Student: My target is a mitochondrial-like deoxyuridine 5'-triphosphate nucleotidohydrolase from Panonychus citri, possibly one domain of it: MIKIKLLSDKAIIPRRDSLQDIGLILHAAKSCMIKPRDKVVVPTDLQIELPTGCYGRITQRPGLSYNRSIAVGTSIIDSDYRENVSVVIFNFSDDYYRINHGSRIAQLICEQIIIPESVIQLR

My starting minibinder is: MEISVYLQEIEVEKPDGTVHDGYIVDAIETEDGEETEYAFVVLLDQLRATGKLYAQGPDADKLSDETVAAVKEAVQ

Computed backbone of the complex, before any changes:
Amino acid sequence: MIKIKLLSDKAIIPRRDSLQDIGLILHAAKSCMIKPRDKVVVPTDLQIELPTGCYGRITQRPGLSYNRSIAVGTSIIDSDYRENVSVVIFNFSDDYYRINHGSRIAQLICEQIIIPESVIQLR
Amino acid sequence: MEISVYLQEIEVEKPDGTVHDGYIVDAIETEDGEETEYAFVVLLDQLRATGKLYAQGPDADKLSDETVAAVKEAVQ
Repeated sequence: MIKIKLLSDKAIIPRRDSLQDIGLILHAAKSCMIKPRDKVVVPTDLQIELPTGCYGRITQRPGLSYNRSIAVGTSIIDSDYRENVSVVIFNFSDDYYRINHGSRIAQLICEQIIIPESVIQLR
Repeated sequence: MEISVYLQEIEVEKPDGTVHDGYIVDAIETEDGEETEYAFVVLLDQLRATGKLYAQGPDADKLSDETVAAVKEAVQ
């Protein structure tokens, strides 16, 4: 079970766009502008508790990219991360790029992993 | 019309500190081999209080009455 804390009334609860999506869509909690050749950190105003044994991967959302000069920075959310989930977005164009509140900005993929406890060196 | 409902259980804490049980819902309507898919969130206490299926998001008002009934039954 995924536990979600809304940090403000601007937060949008994550959901899929399609059953075929492997991740949950993250939405911008505020409008902002990205200057040409610059980046911005866009808050979702969410805290997300992932199931034990999983981590979250923030990456570009599935389907069409509306602007190939806009890229989402990939990041990792550990299972104990409890800060405002935020998305780094790069503008590689020469134009200003606008993000509106409620815009779909990334996806969050919950992935199960094995973390080794120790490494034993044998003779 | 064939209706499939898929549920992912969630717990949501609102800014006022209240905790709400709910579901991420995907509903598929199939008619004459064509599928239409809807995705939204249901919070159970909001559903009971208002009769509406969604807490956030645009388009649950576009569901057929049959699909609304199927989702309400599935989340009970």

How does it sit?

Tutor: Every structure and outcome here is computed, with nothing measured in an assay. The binder's first strand pairs with the target's, E11 and E13 hydrogen-bonding backbone to backbone with target I2, I4 and L6. Its second and third strands cover the target loop from I13 to L19.

Student: Binder E13 also forms a salt bridge with target K5, and D26 rests against target L19. Is E13→Y/D26→N worth synthesizing for tighter binding?

Tutor: Likely yes: it is predicted to bind better and becomes the parent. Y13 loses the salt bridge but still touches K5, while N26 hydrogen-bonds to target R16's backbone. That bond may help, though this trial cannot separate the mutations.

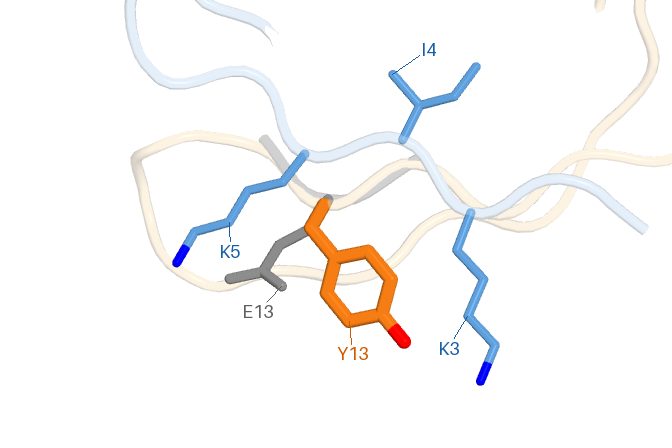
E13→Y near target K3, I4 and K5, with the old side chain gray, the new orange and target residues blue. Here and below, any dashes link polar atoms that lie close in one sampled model; only those that persist from model to model count as bonds in the text.

Student: Is E11→N/N26→S an upgrade? E11 touches target K3, and N26 has that new bond.

Tutor: No, a predicted downgrade. N11 keeps the strand pairing but trades K3 for target M1. S26 loses the R16 bond, perhaps because serine is too short.

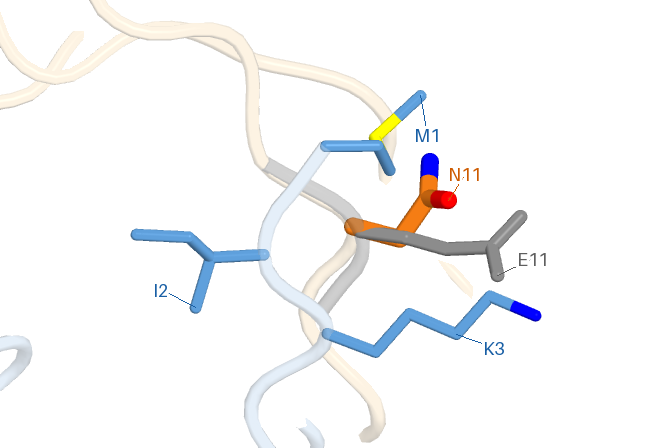
E11→N near target M1, I2 and K3.

Student: Y6 lies against target L19, and E9 touches M1 and pairs with I2. Would Y6→S/E9→Y hurt?

Tutor: Yes, the prediction is worse. S6 and Y9 still touch L19 and M1, but position 9's backbone bond disappears. A frayed strand pairing or serine's smaller surface could be responsible.

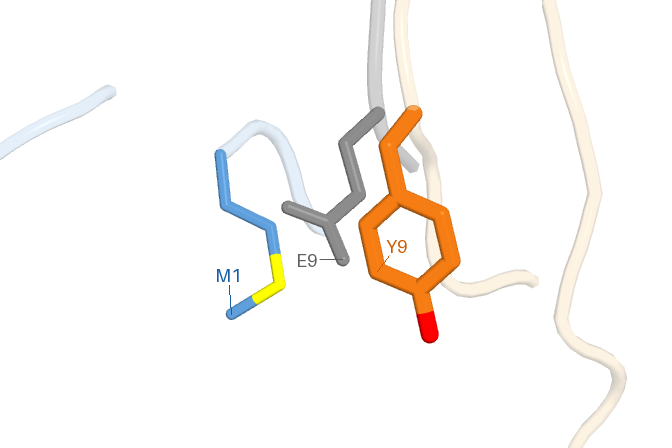
E9→Y near target M1.

Student: E11 and Y13 touch target K3 and K5. Is E11→Q/Y13→F worth making?

Tutor: Probably not; predicted binding looks unchanged. Q11 shifts to M1, and F13 touches both lysines. The backbone pairing survives, suggesting it matters more than these side chains.

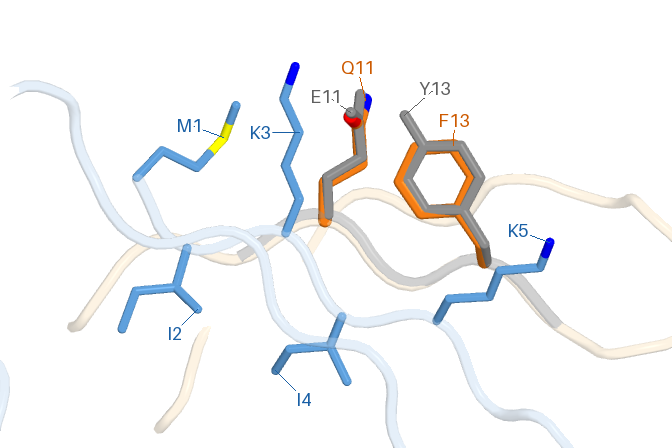
E11→Q/Y13→F near target M1 through K5.

Student: H20 has no lasting target contact, and A39 touches target D17. Is H20→T/A39→S an upgrade?

Tutor: Yes, a predicted upgrade, and the new parent. T20 stays clear of the target, while S39 adds a hydrogen bond to R16's backbone. A small hydroxyl plausibly suits this loop, but either mutation could account for the gain.

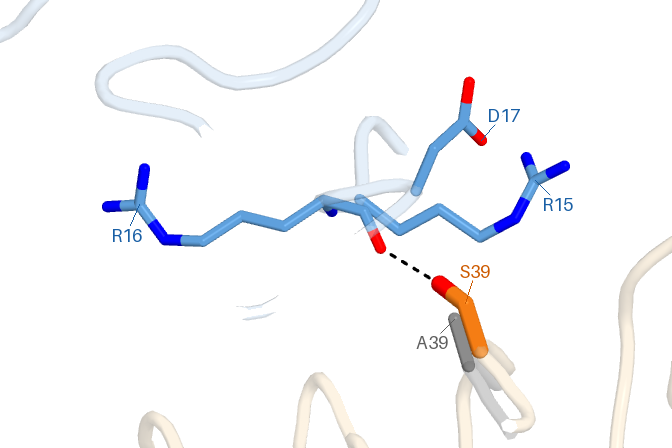
A39→S near target R15, R16 and D17.

Student: Q8 grazes target I2, R16 and L24, and P58 rests on R15. Would Q8→E/P58→F weaken the interaction?

Tutor: No, it is expected to stay about the same. E8 forms a salt bridge with R16, while F58 loses R15, so gain and loss may cancel.

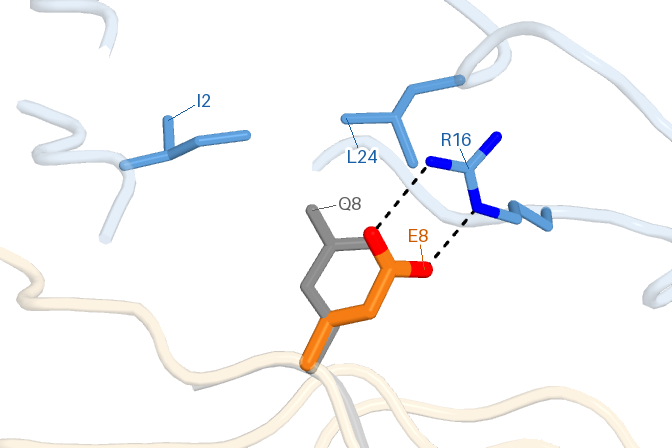
Q8→E near target I2, R16 and L24.

Student: Is Y6→G/E11→L worth synthesizing? Y6 covers target L19, and E11 pairs with I2 and I4.

Tutor: Probably not; modelled binding is similar. G6 hardly reaches L19, while L11 keeps the pairing and touches K3. The tyrosine seems dispensable, unless leucine compensates.

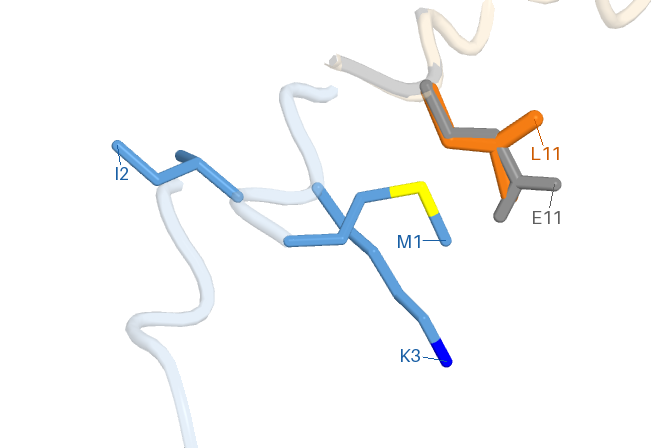
E11→L near target M1, I2 and K3.

Student: Y13 touches target K5, and S39 bonds to R16. Is reverting them with Y13→E/S39→A an upgrade?

Tutor: No, a predicted sidegrade. The K5 salt bridge returns and serine's bond goes. They may offset each other, or both may matter little.

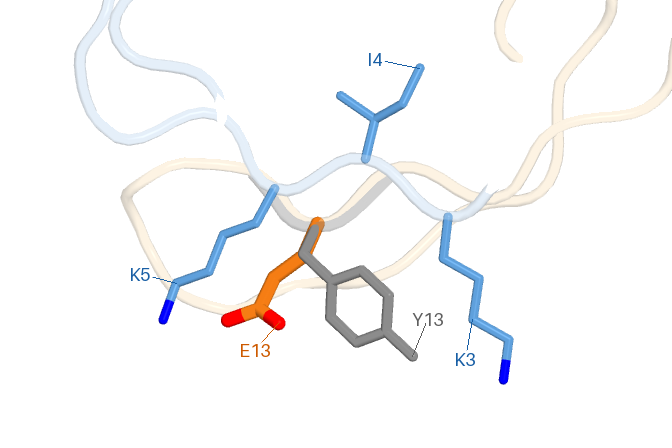
Y13→E near target K3, I4 and K5.

Student: E11 pairs with the target strand, and F40 only brushes target R15. Would E11→I/F40→H hurt?

Tutor: No, the prediction holds roughly steady. I11 keeps the pairing and touches M1 and K3, while H40 remains peripheral. Isoleucine generally suits strands, which may explain the tolerance.

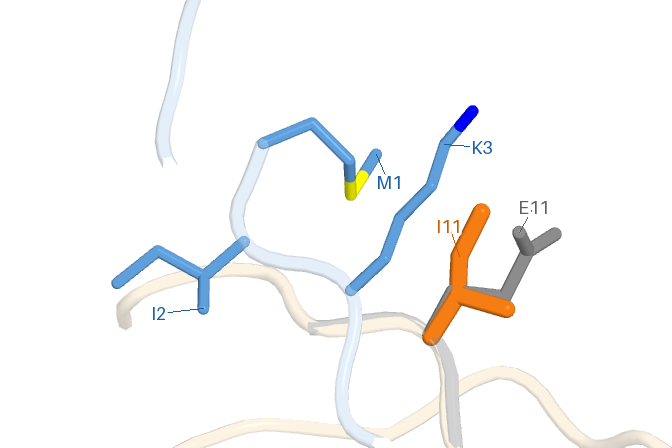
E11→I near target M1, I2 and K3.

Student: S39 sits against target R16 and D17, and V41 against I13. Is S39→Q/V41→F worth making?

Tutor: No, it is predicted to bind far worse. No reliable bound arrangement emerges, so there are no contacts to interpret. Both side chains grow, and either might crowd the target loop.

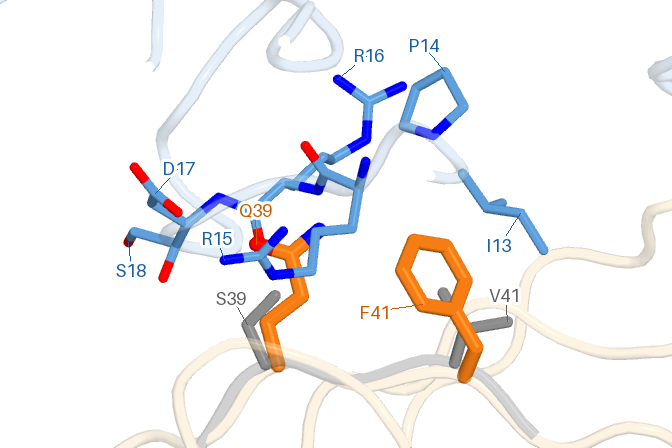
S39→Q/V41→F laid onto the parent's pose, near target I13 through S18.

Student: E37 hydrogen-bonds to target S18 and L19's backbone, and L43 touches I13. Is E37→R/L43→A an upgrade?

Tutor: No, a large predicted downgrade. R37 keeps the S18 bond but loses L19, and A43 no longer reaches I13. Arginine's side chain cannot accept hydrogen bonds as glutamate's does, and alanine covers less hydrophobic surface; both could contribute.

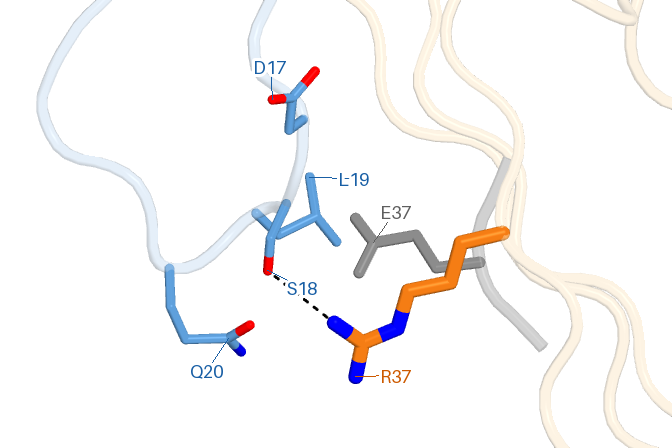
E37→R near target D17, S18, L19 and Q20.

Student: V12 nestles against target L6 and I13, and E37 holds S18 and L19. Would V12→A/E37→Q hurt?

Tutor: Yes, binding is expected to weaken. A12 only skims I4 and L6, and Q37 keeps the L19 bond but loses the one to S18. Thinner hydrophobic packing, the lost bond, or both may explain it.

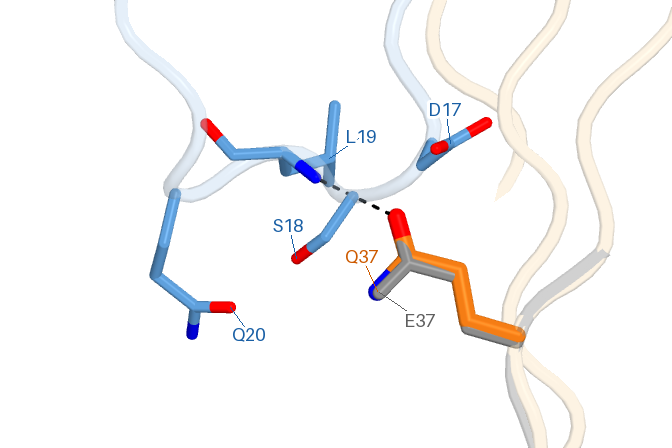
E37→Q near target D17, S18, L19 and Q20.

Student: Y13 leans on target K5, while Y54 has no persistent target contact. Is Y13→E/Y54→N worth synthesizing?

Tutor: Likely yes: it is predicted to bind better and becomes the parent. E13 restores the K5 salt bridge, binder Q8 bonds to R16, and N54 stays off the target. The bridge may help, but it brought no net gain alongside S39→A, so the credit is uncertain.

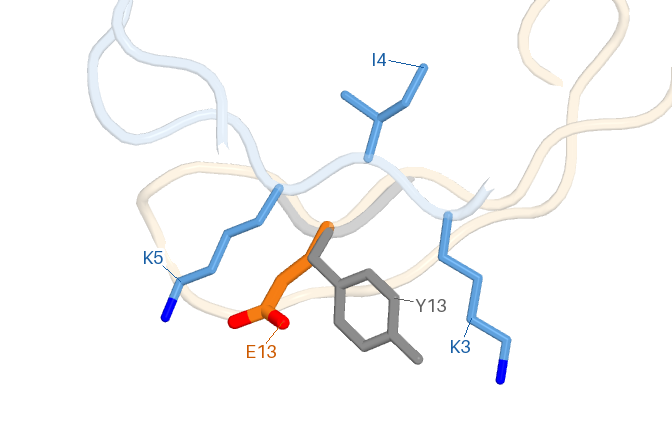
Y13→E near target K3, I4 and K5.

Student: E11 touches target K3, and F40 grazes R15. Is E11→F/F40→D an upgrade?

Tutor: No, a predicted downgrade. Both positions keep their contacts, and although Q8 loses its R16 bond, S39 gains one to R15. The contacts don't clearly explain this result.

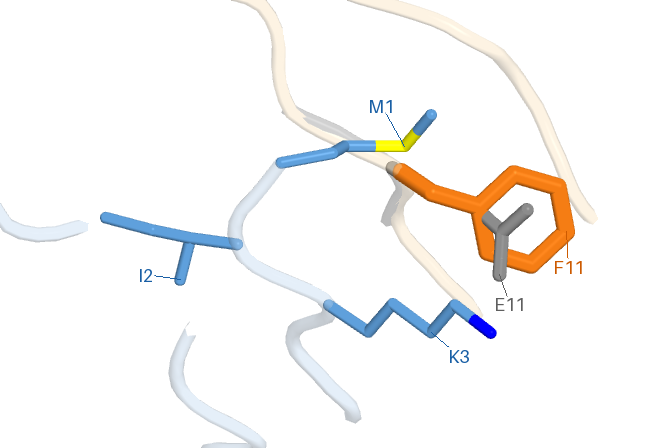
E11→F near target M1, I2 and K3.

Student: V12 meets target L6 and I13, and F40 is at the fringe by R15. Would V12→P/F40→R hurt?

Tutor: Yes, severely in the prediction, which finds no convincing complex. Proline lacks a backbone NH and probably distorts the pairing strand, though R40 may contribute.

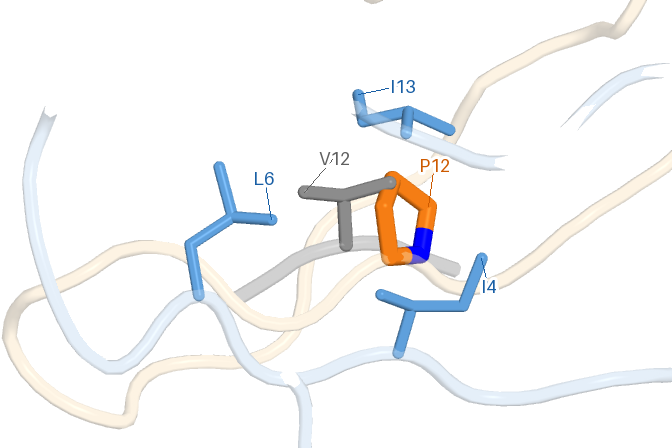
V12→P laid onto the parent's pose, near target I4, L6 and I13.

Student: S39 bonds to target R16, and R48, in the binder's helix, makes no steady contact. Is S39→A/R48→D worth making?

Tutor: Probably not; computed binding looks unchanged. A39 loses the bond but still touches D17, and D48 stays away from the target. This suggests serine's bond is optional.

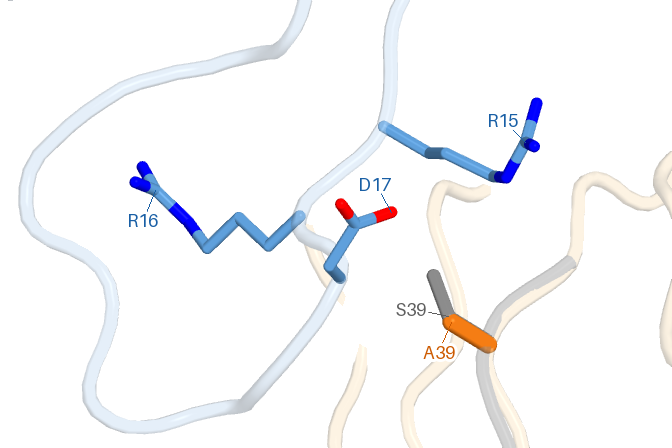
S39→A near target R15, R16 and D17.

Student: E13 has its salt bridge to target K5, and L43 touches I13. Is E13→R/L43→Q an upgrade?

Tutor: No, a predicted downgrade. R13 keeps the backbone pairing but replaces the bridge with like charges, and Q43 puts a polar group against I13. Either mismatch could be costly.

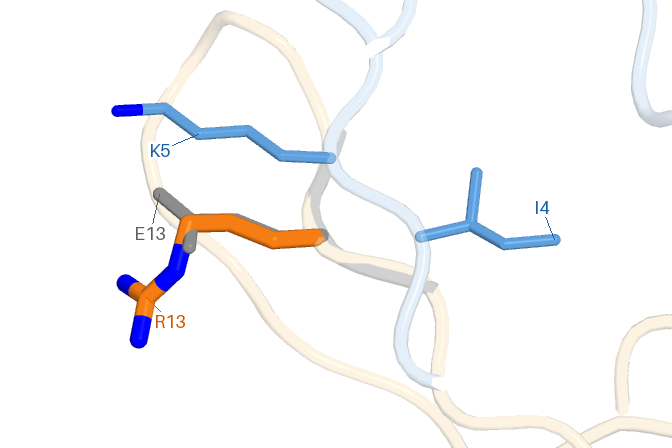
E13→R near target I4 and K5.

Student: Which design comes out best?

Tutor: The current parent, carrying H20→T/D26→N/A39→S/Y54→N, with position 13 back to glutamate. It is predicted to bind far better than the start, with a confidently modelled interface: MEISVYLQEIEVEKPDGTVTDGYIVNAIETEDGEETEYSFVVLLDQLRATGKLNAQGPDADKLSDETVAAVKEAVQ

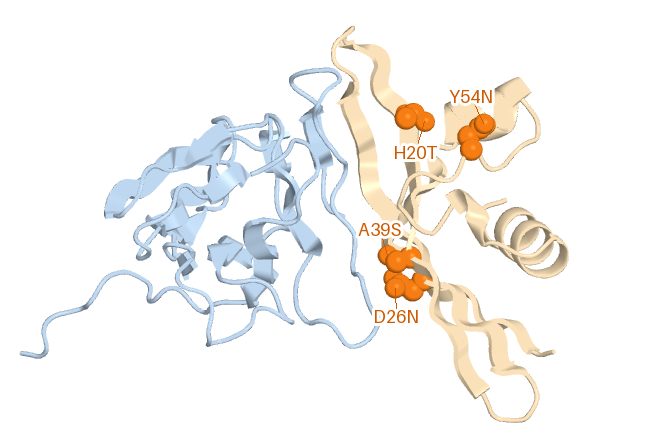
The final complex, with the target pale blue, the binder pale orange and side chains differing from the start as orange spheres.

Student: What does this target want from a binder?

Tutor: The predictions favor an unbroken strand pairing with target I2, I4 and L6 through binder positions 11 and 13. Position 11 tolerates glutamate, glutamine, leucine or isoleucine. Position 13 accepts glutamate or an aromatic ring beside target K5.

They also favor aliphatic side chains at binder V12, V41 and L43 around target I13. Along the target's R16 to L19 loop, they favor hydrogen-bonding partners at N26 and E37, with a small serine or alanine at 39.

The predictions argue against proline in the pairing strand, extra bulk at 39 and 41, arginine at 13 or 37, and smaller or polar replacements at 12 and 43. Because mutations came in pairs, each single-position preference remains an inference.